# Fitting a helical minibinder to a DUF4279 protein

An aspartate sits on a strand of our target, the DUF4279 domain-containing protein from Cystobacterineae, placing a negative charge in a site that also offers leucines and polar loops. We begin with a 77-residue binder whose three helices all touch this surface. Every structure and outcome here is computed, and none comes from a measurement.

Target sequence: MTHFLNIDLELRGTTGVRELVQALEPSMLVLRVTDTEASLEHREQPQSVEEGLHWLVQVVENLPAEARRHWDACEARTMDVGIQADSQPLATLFPVSRDAMAALLRIGAELLFTVYAPITDRPTRFDGKGA

Starting binder: MSEEEELKEVYRKLRQILFLFKKELEKTGNLEEALEVLLEYIEYIIEKYPKHKDDIEKYVPIAKEKAKQIYERWKKQ

Co-folded model of the target and the binder:
């Protein structure tokens, strides 16, 4: 079944990235960080695209003013929605409301969808090992 | 491929493990069987990207906590 995975927050900037990540860390899991880039995800697992977007916007809007200036200074602020494709069903819907779109605009964030091809390289060890 | 590019590919694969967990949970109704699928895929990723073993292992407790959240929500349905 085609399935919503999560939303990764992808950041790129020239200054203040590490300081911003430090301020996000109480609410976010840090996957990677450099002086100019970061990838994070929310500590809670969202059940829908809509819910996940609202949670991430809320994290940003709750930042202290200094950290919010670092957010605003980023060159790119991307909400990367991950979707795992499957052969069934024919279509799967992931609604994003006008309220979620307005929330993204308030923080200057972009929306990106990453759609993964169906998984074909399952572990052979699992298939051959009794449980 | 550079080490940084390889790490990005690792995180892309790690993103899929909770899907595999949820799929097995829906199929069997069994938490322990679903966790086995998650852990087997993590071992597969470690075997494919041994230079990143430490980064992958740091994700294991995160994945288990998120799997527990998925399981608790699945039970309510």
């Amino acid at each position: 079944m085609t399935h919503f995975l999560n939303i990764d927050l992808e950041l790129r900037g020239t200054t203040g990235v590490r300081e911003l990540v430090q301020a996000l860390e109480p609410s976010m899991l840090v996957l990677r960080v450099t002086d100019t880039e970061a990838s994070l995800e929310h500590r809670e697992q969202p059940q829908s695209v809509e819910e996940g977007l609202h949670w991430l916007v809320q994290v940003v809007e709750n930042l202290p003013a200094e950290a919010r200036r670092h957010w605003d200074a980023c060159e790119a602020r991307t909400m990367d929605v991950g979707i795992q494709a499957d052969s069934q069903p024919l279509a799967t819907l992931f609604p994003v409301s006008r309220d979620a779109m307005a929330a993204l605009l308030r923080i200057g964030a972009e929306l990106l969808f990453t759609v993964y091809a169906p998984i074909t390289d399952r572990p052979t060890r699992f298939d051959g090992k009794g449980a | 491929m550079s080490e940084e590019e390889e790490l990005k590919e690792v995180y892309r694969k790690l993103r899929q493990i909770l899907f595999l967990f949820k799929k097995e949970l829906e199929k069997t109704g069994n938490l322990e069987e679903a966790l086995e699928v998650l852990l087997e895929y993590i071992e597969y990723i470690i075997e494919k990207y041994p230079k990143h073993k430490d980064d992958i292992e740091k994700y294991v407790p995160i994945a288990k906590e998120k799997a527990k959240q998925i399981y608790e929500r699945w039970k309510k349905q």

All mutations are in the binder. Each candidate is made from the parent, meaning the best design so far, and is compared with it.

## Candidate 1: L14R

Binder Leu14, in helix 1, has no lasting contact with the target. The binder with L14R is predicted to bind more avidly than the parent.

Arg14 forms salt bridges with target Asp8 and Glu41 and lies against target Leu31. Arginine probably suits this spot because its long stem can cover the leucine while its charged tip reaches the acids. L14R is carried forward.

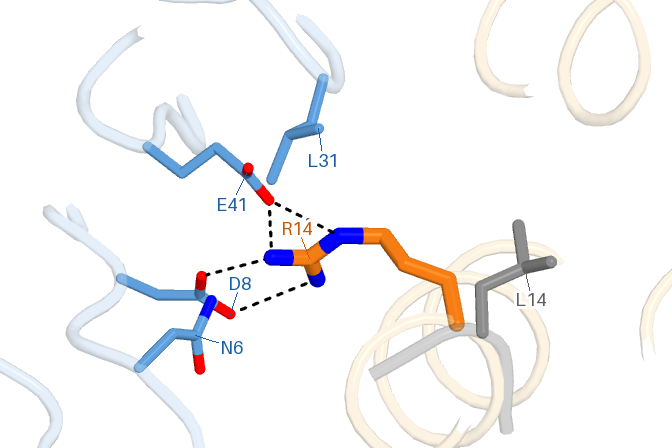
L14R beside target Asp8, Leu31 and Glu41, with the old side chain in gray, the new one in orange and target residues in blue. These views use one predicted model apiece and draw its polar contacts as dashes; only those that persist from model to model count as bonds in the text.

## Candidate 2: K66R

Binder Lys66, in helix 3, pairs with target Glu41, touches target Arg43, and hydrogen-bonds to the target's Gln45 and His42 backbone. The computed verdict on K66R is reduced binding.

Arg66 keeps the salt bridge and reaches target Leu29, but gives up the hydrogen bond to Gln45. Binder Gln69 and Arg15 also lose hydrogen bonds. The broader arginine tip may disturb the surrounding polar network even though the charge is conserved. Lys66 stays.

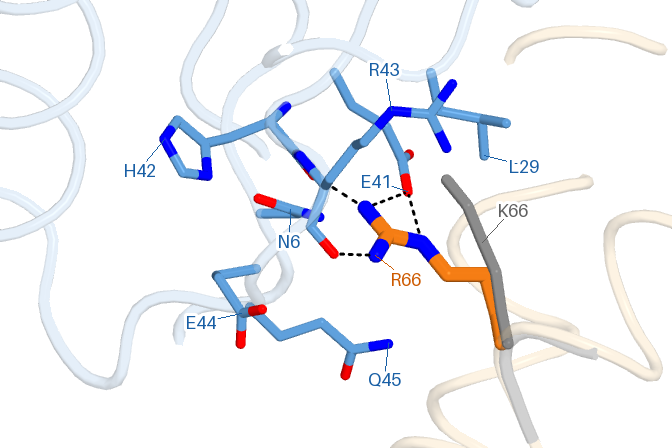
K66R near target Leu29, Glu41, His42, Arg43 and Gln45, with the old binder overlaid on the new pose.

## Candidate 3: E4Q, R15P and Q69K

In binder helix 1, Glu4 makes no regular contact, while Arg15 engages target Asn6, Asp8, Asp80 and Tyr116. In helix 3, Gln69 bonds to the backbone of target Gln45. On this prediction, E4Q, R15P and Q69K together would make binding much weaker.

Gln4 remains unengaged, Lys69 pairs with target Glu44, and Pro15 touches only target Leu5. Proline removes the arginine's polar network and tends to distort helices, so it is a likely cause, though the mutations are not separated here. The parent stands.

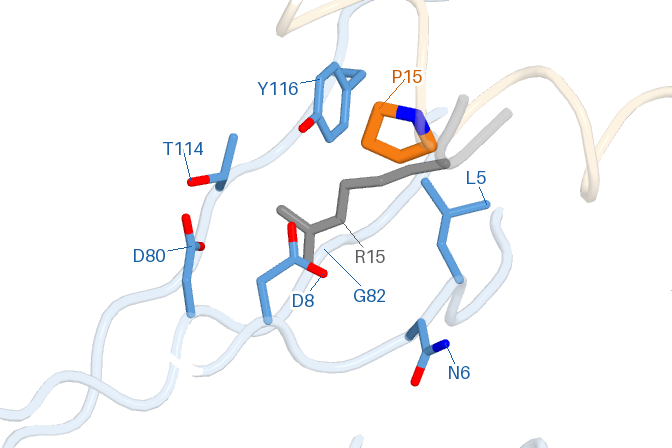
R15P with target Leu5, Asn6, Asp8, Asp80 and Tyr116.

## Candidate 4: Y11L

Binder Tyr11, in helix 1, rests against target Arg32 and hydrogen-bonds to the backbone of target Leu31. After Y11L, the binder is expected to show a gain in affinity over the parent.

Leu11 gives up the hydrogen bond and nestles against both Leu31 and Arg32. A well-shaped nonpolar contact may be worth more here than a bond that water could also supply. Y11L joins the parent.

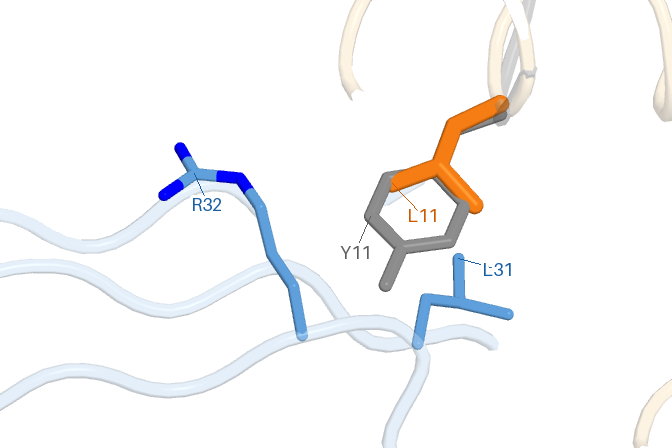
Y11L next to target Leu31 and Arg32.

## Candidate 5: R15S

Binder Arg15 forms salt bridges with target Asp8 and Asp80, hydrogen-bonds to target Asn6 and the Asp80 backbone, and leans on target Tyr116. As modelled, R15S makes the binder bind the target worse.

Ser15 touches only target Leu5, and the binder settles into a different position. Serine is presumably too short to reach the arginine's partners, and it has no charge to offer the aspartates. We keep Arg15.

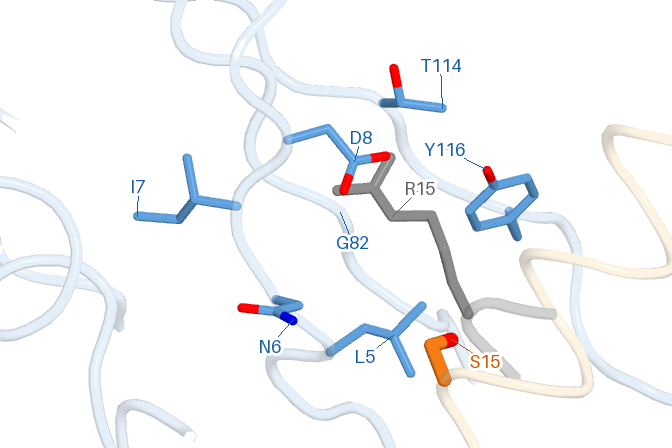
R15S among target Leu5, Asn6, Asp8 and Tyr116.

## Candidate 6: L20F

Binder Leu20, in helix 1, lies against Ile119 and Arg122 in a target loop. By prediction, the binder with L20F should bind more avidly than the parent.

Phe20 keeps the Ile119 contact and meets target Phe126 in place of Arg122. The larger ring plausibly covers this nonpolar part of the loop more fully. L20F is carried forward.

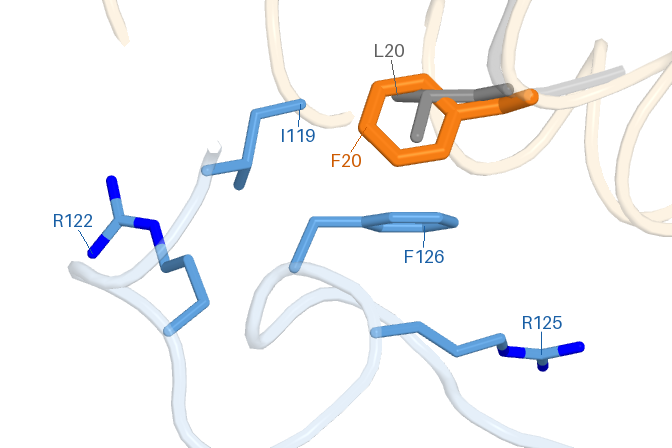
L20F with target Ile119, Arg122, Arg125 and Phe126.

## Candidate 7: L11I, Q16L and I56V

In binder helix 1, Leu11 touches target Leu31 and Arg32, and Gln16 hydrogen-bonds to target Gln84. Ile56, in helix 3, has no regular target partner. The predicted verdict on L11I, Q16L and I56V is greatly reduced binding.

Ile11 leaves its former neighbors and only grazes target Tyr116. Leu16 trades the hydrogen bond for contact with target Gln84 and Ile119, and Val56 stays out of the interface. Binder Arg14 also loses its bridge to target Glu41. Either helix 1 mutation could be costly, but we cannot divide the blame. None of these mutations is kept.

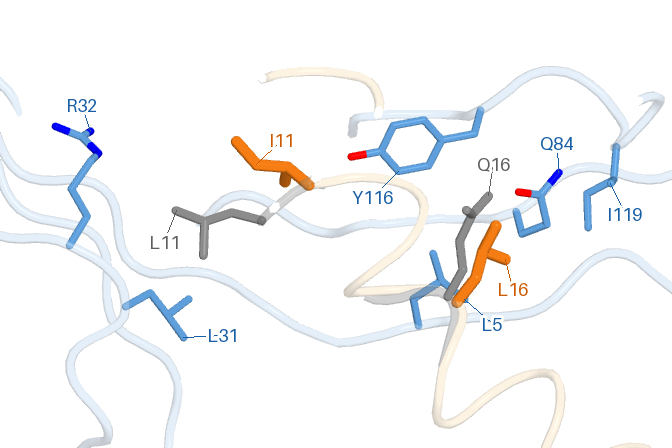
Q16L and L11I with target Leu31, Arg32, Gln84, Tyr116 and Ile119.

## Candidate 8: R15H, I62V and Q69S

Binder Arg15 engages target Asn6, Asp8, Asp80 and Tyr116. In helix 3, Ile62 touches target Leu29 and Gln69 bonds to the target Gln45 backbone. On this prediction, R15H, I62V and Q69S would make binding far weaker.

His15 touches target Leu5 and hydrogen-bonds to Asp8, but the salt bridges disappear and the binder moves. Val62 still meets Leu29, and Ser69 bonds to target Glu44. Histidine, shorter and mostly neutral, is probably a poor substitute for arginine, although the other mutations may contribute. The parent is unchanged.

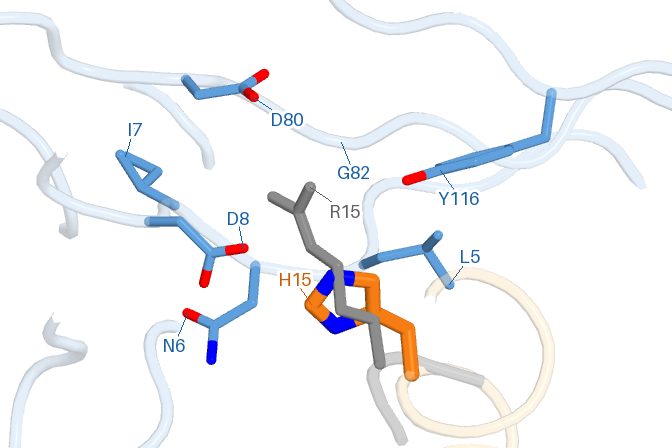
R15H near target Leu5, Asn6, Asp8 and Asp80.

## Candidate 9: R73I

Binder Arg73, late in helix 3, bonds to the backbone of target Gln45 and lies along target Gln47. After R73I, the binder is predicted to show a large loss in affinity relative to the parent.

Ile73 still touches Gln47, but its side chain cannot hydrogen-bond. In helix 1, binder Leu7 parts from target Arg32 and binder Leu11 from target Leu31. These losses may matter in this parent, though they do not clearly explain so large an effect. The candidate is set aside.

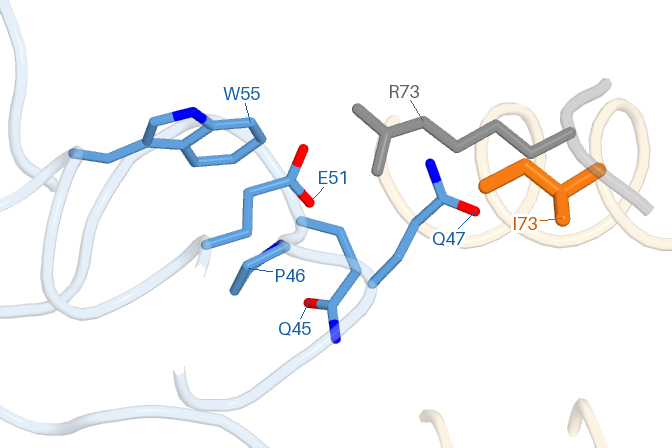
R73I beside target Gln45, Pro46 and Gln47.

## Candidate 10: Q16L

Binder Gln16 hydrogen-bonds to target Gln84. In the computed comparison, Q16L alone makes the binder bind the target worse.

Leu16 rests against target Leu5 and Gln84, but this contact apparently does not repay the lost hydrogen bond. The setback is smaller than in candidate 7, suggesting that L11I, I56V or both added to the cost there. Gln16 stays.

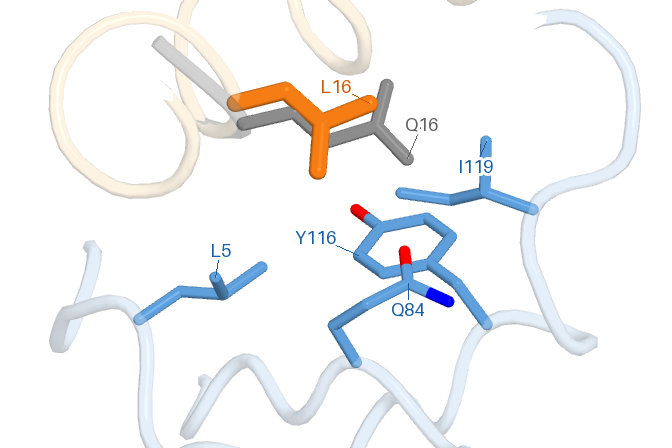
Q16L with target Leu5, Gln84, Tyr116 and Ile119.

## Candidate 11: K13E, F19Y and R73I

In binder helix 1, Lys13 has no persistent target partner, while Phe19 sits among target His3, Leu5, Gln84 and Ile119. Binder Arg73 contacts target Gln45 and Gln47. The binder with K13E, F19Y and R73I is expected to bind more avidly than the parent.

Glu13 remains unengaged, Tyr19 keeps the same neighbors, and Ile73 touches only Gln47. Binder Glu26 gains a hydrogen bond to target His3. Since R73I alone fared badly, K13E, F19Y or both seem to offset or alter its effect, but the contacts do not show how. All three mutations enter the parent.

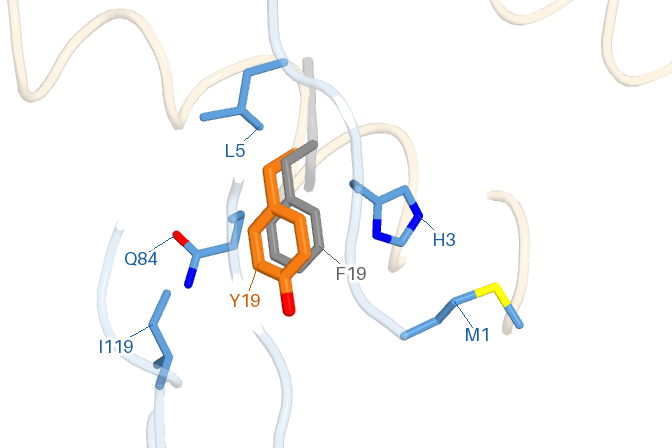
F19Y among target His3, Leu5, Gln84 and Ile119.

## Candidate 12: R15S

In the current parent, binder Arg15 still engages target Asn6, Asp8, Asp80 and Tyr116. The computed verdict on R15S in this setting is sharply reduced binding.

Ser15 again reaches only target Leu5, the binder is displaced, and its Glu4 loses a salt bridge to target Arg32. A predicted loss in two different parents supports the inference that Arg15 anchors the helix. The mutation is dropped.

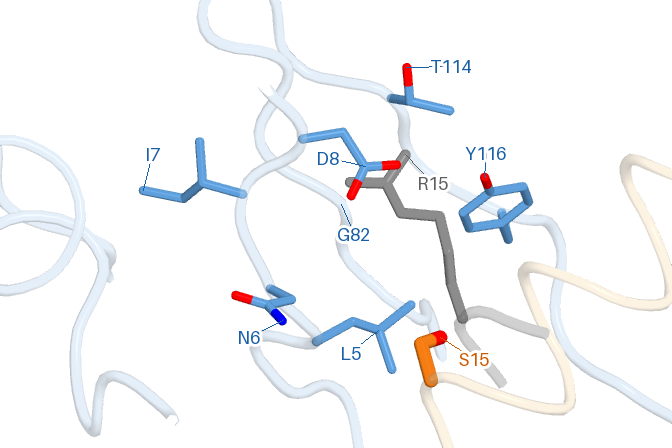
R15S shown with target Leu5, Asn6, Asp8 and Tyr116.

## Candidate 13: R14N

Binder Arg14 bridges target Asp8 and Glu41 and lies against target Leu31. On this prediction, R14N would make binding much weaker.

Asn14 finds no lasting partner, and the binder repositions. Like the original leucine, asparagine is neutral and shorter than arginine, so polarity alone seems insufficient without reach and positive charge. We keep Arg14.

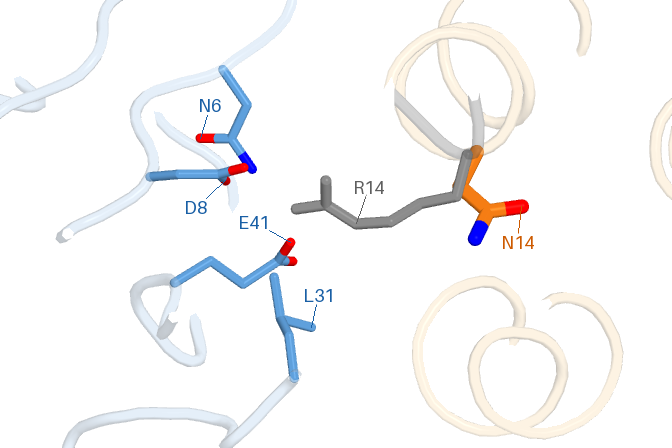
R14N beside target Asn6, Asp8, Leu31 and Glu41.

## Candidate 14: Q16D

Binder Gln16 bonds to target Gln84 and, in this parent, also touches target Tyr116. After Q16D, the binder is expected to show a steep loss in affinity relative to the parent.

Asp16 bonds to target His3, touches target Leu5 and pairs with target Arg122, with the whole binder sitting differently. The new salt bridge apparently cannot make up for leaving Gln84 and Tyr116. Gln16 is retained.

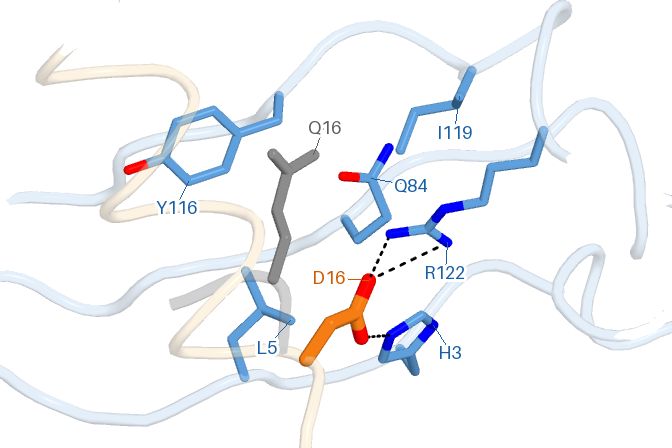
Q16D with target His3, Leu5, Gln84, Tyr116 and Arg122.

## Candidate 15: L11F

Binder Leu11 lies against target Leu31 and Arg32. As modelled, L11F makes the binder bind the target worse.

Phe11 keeps Leu31 but loses Arg32. Both aromatic residues tried here trail leucine, which suggests that shape matters more than bulk on this patch. Leu11 remains.

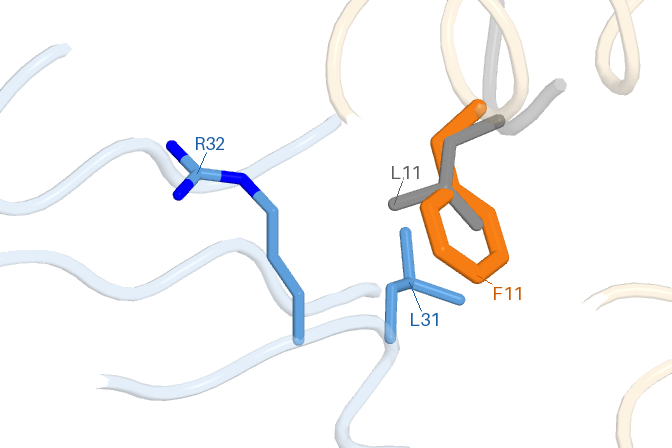
L11F next to target Leu31 and Arg32.

## Candidate 16: Y41L

Binder Tyr41, in helix 2, rests against target Phe126. The binder with Y41L is predicted to bind less avidly than the parent.

Leu41 touches target Arg122 and Pro123 instead. Elsewhere, binder Tyr19 parts from target Ile119, and binder Glu26 and Tyr59 lose their hydrogen bonds to target His3 and Glu41, respectively. The contact between aromatic rings may help seat the wider interface. Tyr41 stays.

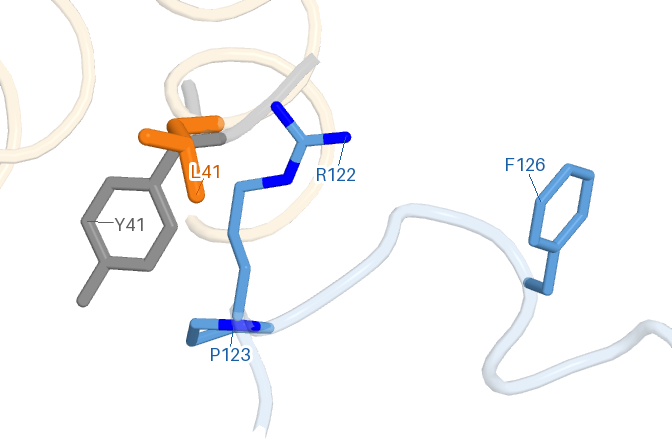
Y41L with target Arg122, Pro123 and Phe126.

## The resulting design

The best design overall is candidate 11, which carries Y11L, K13E, L14R, F19Y, L20F and R73I. It is predicted to bind far better than the starting binder, and its interface is modelled with confidence.

Final binder: MSEEEELKEVLRERRQILYFFKKELEKTGNLEEALEVLLEYIEYIIEKYPKHKDDIEKYVPIAKEKAKQIYEIWKKQ

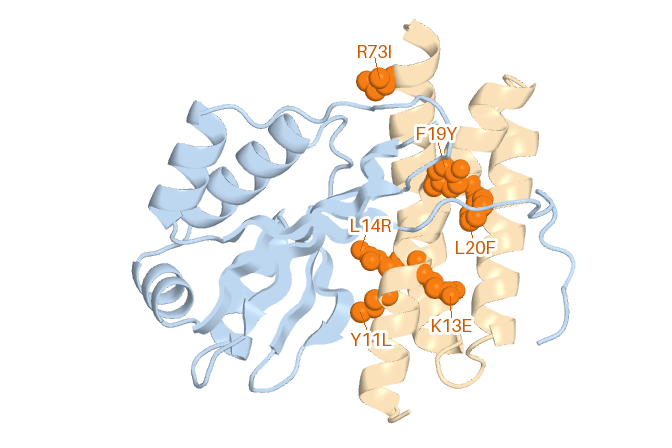
The whole final complex, with the target in pale blue, the binder in pale orange and side chains that differ from the start as orange spheres.

## What this target wants from a binder

The predictions favor long, positively charged side chains facing the target's acidic strands. Binder Arg14 pairs with target Asp8 and Glu41, and binder Arg15 with target Asp8 and Asp80. Around them on helix 1, the favored residues are leucine at 11 against target Leu31 and Arg32, glutamine at 16 bonding to target Gln84, and phenylalanine at 20 against target Ile119. An aromatic ring occupies binder position 19 throughout, although tyrosine's own contribution is never isolated.

On the other helices, the predictions favor binder Tyr41 against target Phe126 and binder Lys66 beside target Glu41 and Gln45. Isoleucine at binder position 73 is supported only in combination with K13E and F19Y.

The predictions argue against short or neutral residues at binder positions 14 and 15, aromatic rings at 11, leucine or aspartate at 16, leucine at 41 and arginine at 66. They favor keeping the central arginines engaged and surrounding them with side chains that match the target's shape.